# Design review of a minibinder against lactoylglutathione lyase

The binder covered a surface of lactoylglutathione lyase formed by two helices, a loop and neighboring strands, where hydrophobic side chains lay among acidic and basic ones.

Target sequence: MKPFLEHLNITSTDVDETIRFLLTAMPEFKIRGEGGGEKAQRWVHVGTDESYLCIEDRGATKKGPHKPYVHPGMNHMGFVVSDAKALAKRMKNAGYKQGATYIDHPHRHRYYFLDHDENEYEFIQYFSEKPKERNEY

Starting binder, 91 residues: GKAARLRRLRRLMLIEAEPILAAIAQGEPSLAGVFAEALKDYFGKIDDEKFAKKQAKELKKLAKKTIKDKKLAKELVKMVDDAYEKSKKSK

None of these binders was made or assayed; all structures and binding effects were computed.

In the starting model, the binder's first helix ran from target E34, on a strand, across target D16, I19, R20, L23 and T24, and on to target R90 and N93. The binder's following loop also met target R90, and its second helix lay along the target loop from P27 to I31. Every replacement below was made in the binder.

1. Looking at I20V+E28R, the predicted binding verdict was strongly unfavorable. Binder E28, in the loop, had formed a salt bridge with target R90; the arginine paired with target E28 instead, and the binder shifted. Position 20, in the first helix, only grazed target P27 before and after. Reversing the charge beside target R90 was the likelier cause, though it was not tried alone. The starting design remained the running best.

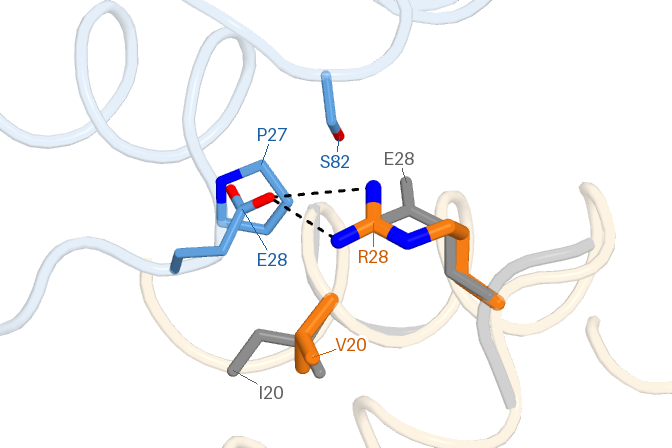
I20V+E28R near target P27, E28 and S82, with the old binder laid onto the new pose; old side chains are gray, new ones orange and target residues blue. These views use one predicted model apiece and draw its polar contacts as dashes; some don't hold up in repeat predictions, and the text doesn't count them.

2. After A4Y+E16M, the binder was predicted to hold the target far more loosely than the running best did. In the first helix, A4 had skimmed target E38, and E16 had rested against target L23 and I31. The candidate could not be placed reliably, so no new contacts could explain the loss, and it was dropped.

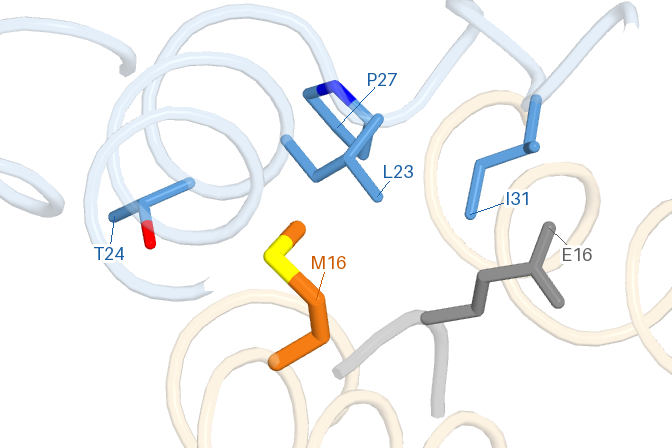
E16M laid onto the earlier design's pose, with target L23, T24, P27 and I31.

3. In the L14M+L31E variant, predicted recognition of the target was much poorer than in the running best. L14, in the first helix, had hardly reached target R20, whereas L31, in the second, had covered target P27. This candidate also lacked a dependable pose and was discarded. Putting a carboxylate against a nonpolar proline ring was a plausible cost.

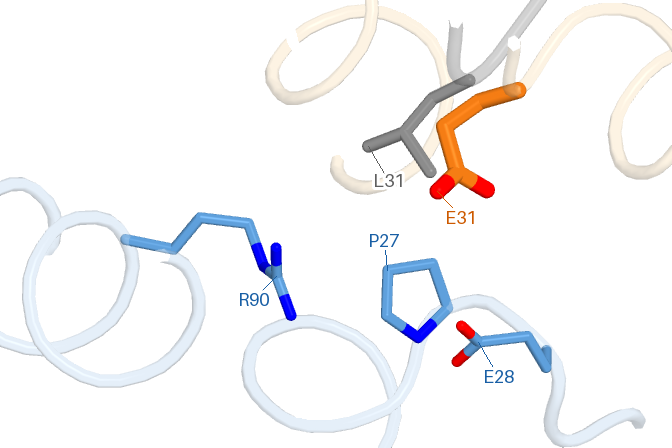
L31E with target P27, E28 and R90.

4. For this binder, E16S+Y42H was predicted to help binding. The small serine kept only a trace of the glutamate's contact with target L23 and I31. Position 42, in the second helix, had no lasting target contact as either residue. Removing an acid from a hydrophobic patch may have helped, but the histidine's share was unknown. Both replacements entered the running best.

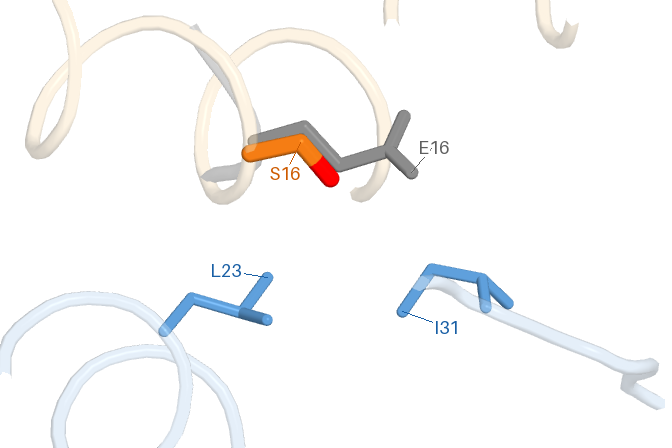
E16S with target L23 and I31.

5. Next to the running best, the S16R variant was predicted to bind better. Where serine had scarcely reached the surface, arginine lay against target L23 and K30. No salt bridge appeared, so the gain probably came from a long side chain restoring packing without restoring the negative charge. R16 was carried forward.

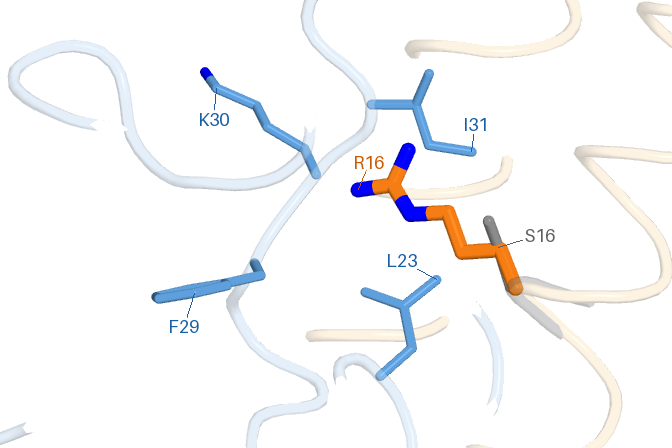
S16R with target L23, F29, K30 and I31.

6. With R11K in place, computed binding stayed about level. At this first-helix position, both residues leaned on target D16 and formed a salt bridge with it, suggesting that either positive group could serve. The running best kept R11.

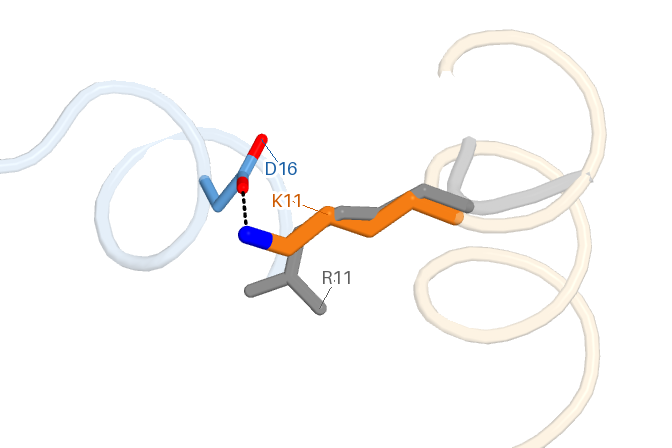
R11K with target D16.

7. Looking at R16K+D41H, the modelled binding verdict was unfavorable. Lysine stayed against target L23 but exchanged contact with target K30 for hydrogen bonds to the target backbone at P27 and F29. Position 41, in the second helix, moved its faint contact from target K30 to I31. The new hydrogen bonds may not have repaid the cost of taking a charged amine out of water, although either replacement could have been responsible. Neither was kept.

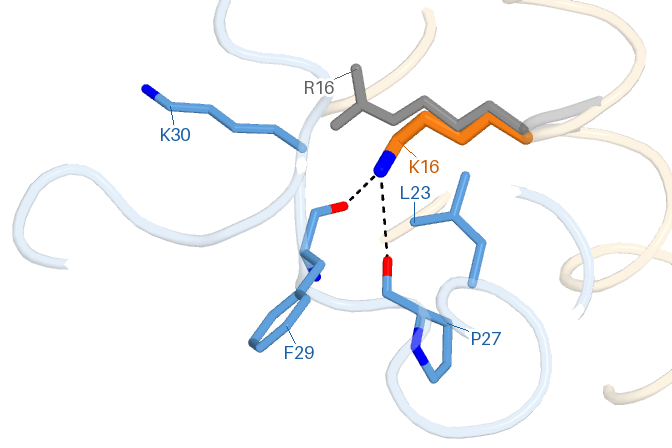
R16K with target L23, P27, F29 and K30.

8. After R8Y+D41E, the binder was expected to hold the target more loosely than the running best did. In the first helix, tyrosine still touched target E34 and gained packing and a hydrogen bond with target R42, but the arginine's salt bridge to E34 was gone. Binder R5 took up a bridge to that acid, apparently without making up the difference. Position 41 stayed at the fringe of target K30. The pair was set aside.

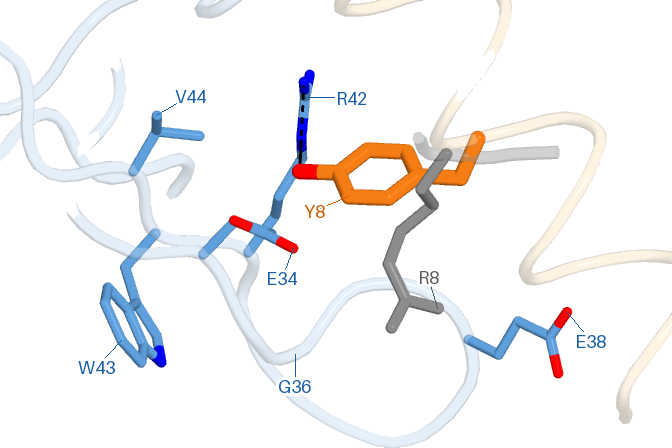
R8Y with target E34, G36, E38, R42, W43 and V44.

9. In the R16Q+E28D variant, modelled recognition was far poorer than in the running best. Glutamine lay against target L23 and I31 rather than L23 and K30. Aspartate lost the packing and salt bridge with target R90, while binder P19 left target T24 and binder A23 left target R90. Being one carbon shorter than glutamate, the acid probably could not span the gap. The running best was unchanged.

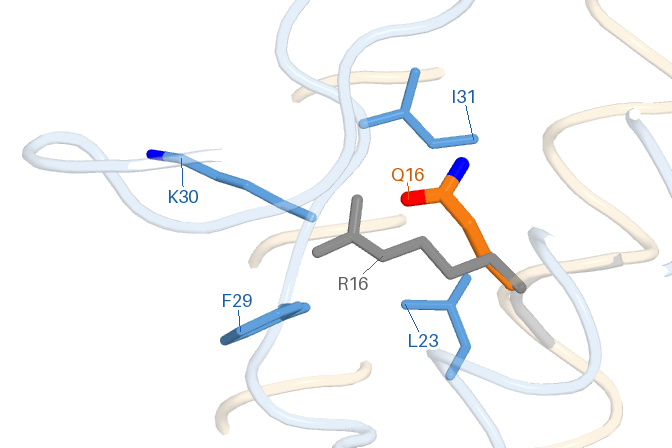
R16Q with target L23, F29, K30 and I31.

10. For this binder, Q26M was computed to be roughly binding-neutral. At the end of the first helix, glutamine had touched and hydrogen-bonded to target N93; methionine spread across target K89, R90 and N93. Broader packing seemed to offset the lost hydrogen bond. Q26 was retained.

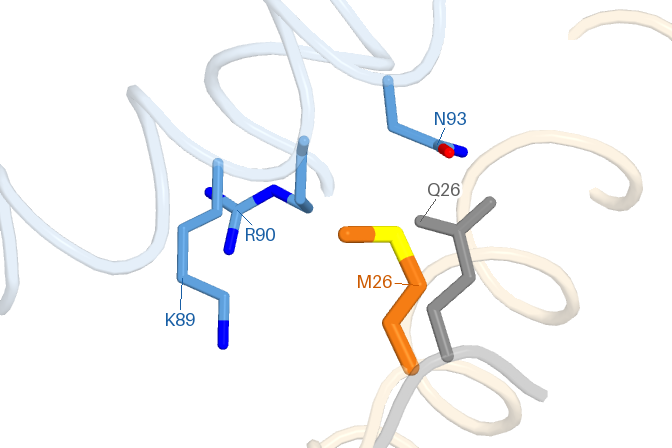
Q26M with target K89, R90 and N93.

11. Next to the running best, the L12W variant was predicted to bind far worse. Leucine, in the first helix, had nestled against target I31 and E34, but tryptophan found no stable contact. The salt bridges from binder R8 to target E34 and binder E18 to target R20 disappeared. Binder R7 gained one to target E38, and binder R16 traded packing for hydrogen bonds to the target backbone. The ring was probably too bulky for the site, and L12 stayed.

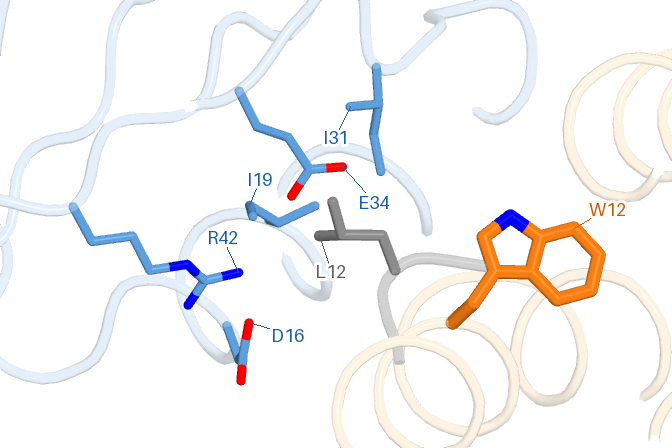
L12W with target D16, I19, I31, E34 and R42.

12. With L12V+P19Q in place, predicted binding fell sharply. Valine reached target I31 but not E34, and binder R8 again lost its salt bridge. Farther along the first helix, glutamine extended the proline's contact with target T24 to R20 and L23, and hydrogen-bonded to T24. Binder R7 and R11 also gained contacts with target E38. The losses around position 12 suggested that valine was too short, without clearing the glutamine. Both were dropped.

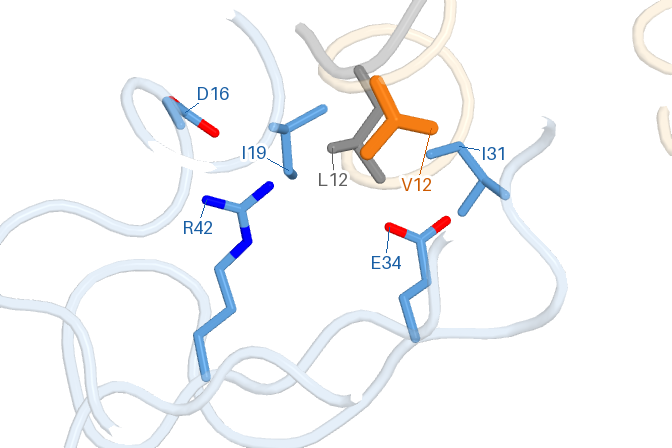
L12V with target D16, I19, I31, E34 and R42.

13. Looking at A23S+D41A, the computed binding verdict was strongly unfavorable. Serine, late in the first helix, met target R90 as alanine had, and position 41 lost only a marginal touch on target K30. The contacts did not explain so large a change. Neither replacement went forward.

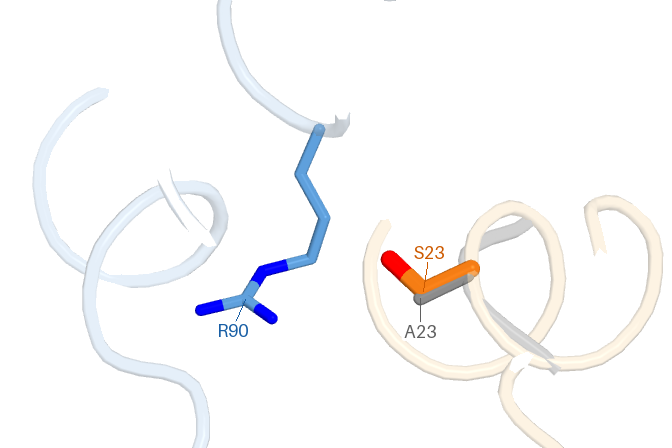
A23S with target R90.

14. After R8Y+R11H, the binder's predicted hold was looser than that of the running best. Tyrosine lay against target E34, G37 and R42 and hydrogen-bonded to R42, while histidine touched and hydrogen-bonded to target D16. Both arginine salt bridges were lost, suggesting that largely neutral rings were poorer partners for these acids. The arginines were kept.

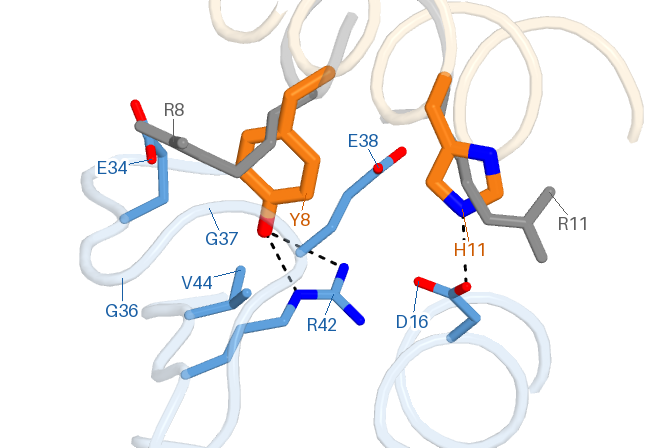
R8Y+R11H with target D16, E34, G37, R42 and their neighbors.

15. In the I15A+R16I variant, predicted recognition was much poorer than in the running best. In the middle of the first helix, I15 had spanned target D16, I19 and R20, and alanine no longer reached R20. I16 met target L23 and I31 instead of L23 and K30. Binder R7 and R8 gained contacts around target G36, E38 and R42. Lost hydrophobic bulk at position 15 was a plausible cause, though it was not isolated, and the candidate was rejected.

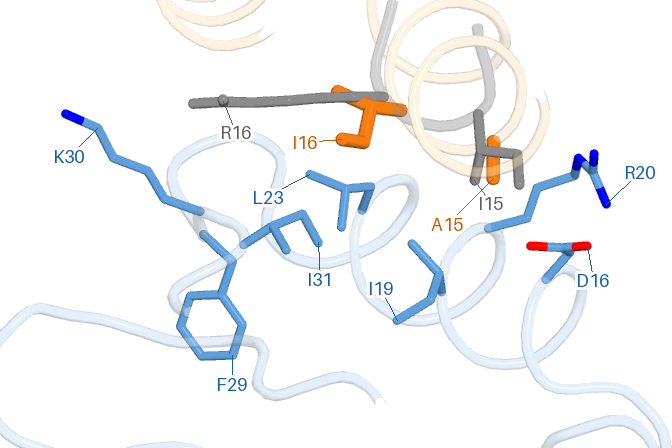
I15A+R16I with target D16, I19, R20, L23, F29, K30 and I31.

16. For this binder, R16Q+P19V was predicted to help binding. Glutamine kept only target L23, while valine covered target L23 as well as the T24 that proline had touched. Binder R5 and L9 picked up target E34, binder L12 exchanged target I31 for V44, and binder I15 let go of target I19. Valine may have added hydrophobic packing and regularized the helix by restoring a backbone hydrogen-bond donor, but its effect was not separated from the glutamine's. Both joined the running best, which also pointed to E28D as the likelier liability in candidate 9.

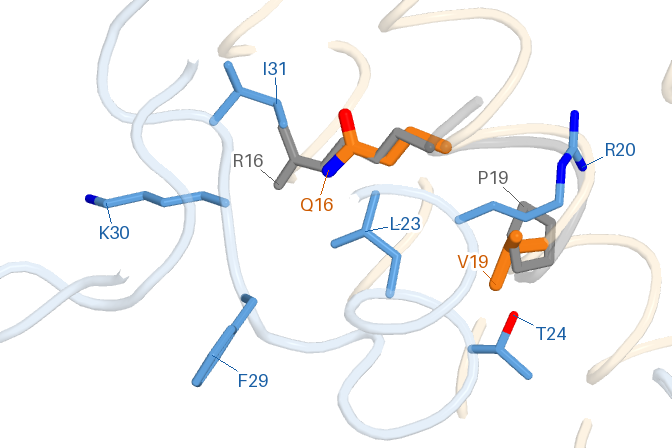
R16Q+P19V with target R20, L23, T24, F29, K30 and I31.

17. Next to the running best, the M79I+S87A variant was predicted to bind about equally well. Both positions lay in the binder's fourth helix and had no persistent target contact before or after, consistent with the lack of effect. They were not adopted.

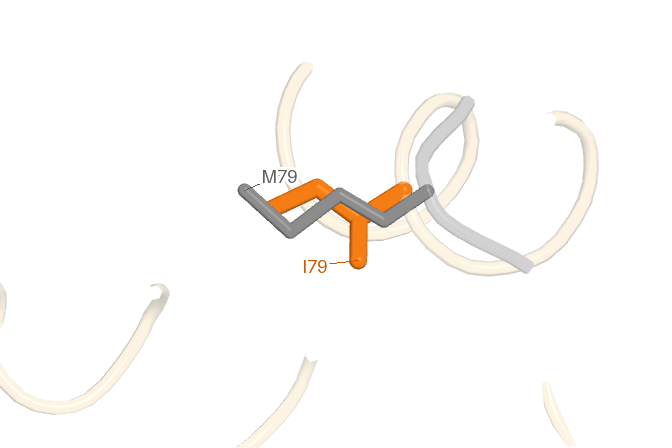
M79I, with no target residue close enough to be drawn.

The best design overall was candidate 16, which differed from the start by E16Q+P19V+Y42H. It was predicted to bind far better than the starting design, and its interface was modelled with confidence.

Final binder: GKAARLRRLRRLMLIQAEVILAAIAQGEPSLAGVFAEALKDHFGKIDDEKFAKKQAKELKKLAKKTIKDKKLAKELVKMVDDAYEKSKKSK

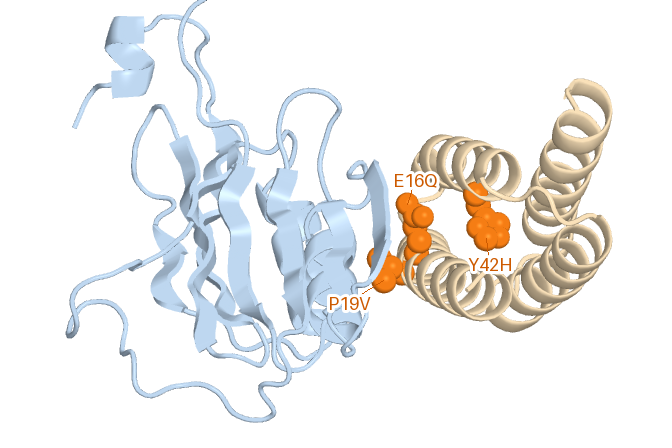
The whole final complex, with the target pale blue, the binder pale orange and side chains that differ from the start as orange spheres.

The predictions favored a first helix with a fitted hydrophobic center: leucine at 12 against target I19, E34 and V44, isoleucine at 15 against target D16 and R20, and valine at 19 against target L23 and T24. Binder position 16 followed no simple rule: arginine outperformed serine, and glutamine did well when paired with V19. In the binder's second helix, L31 and V34 supplied nonpolar cover for target P27.

Around that center, the favored designs matched the target's charges, with binder R5 and R8 at target E34, arginine or lysine at 11 for target D16, binder E18 at target R20, and a full-length glutamate at 28 for target R90. Binder position 26 accepted glutamine or methionine. The clearest thing to avoid was tryptophan at 12. On the weaker evidence of paired replacements, the predictions also argued against shrinking 12 or 15, putting tyrosine at 8, shortening or reversing the acid at 28, placing an acid at 31, and combining A23S with D41A.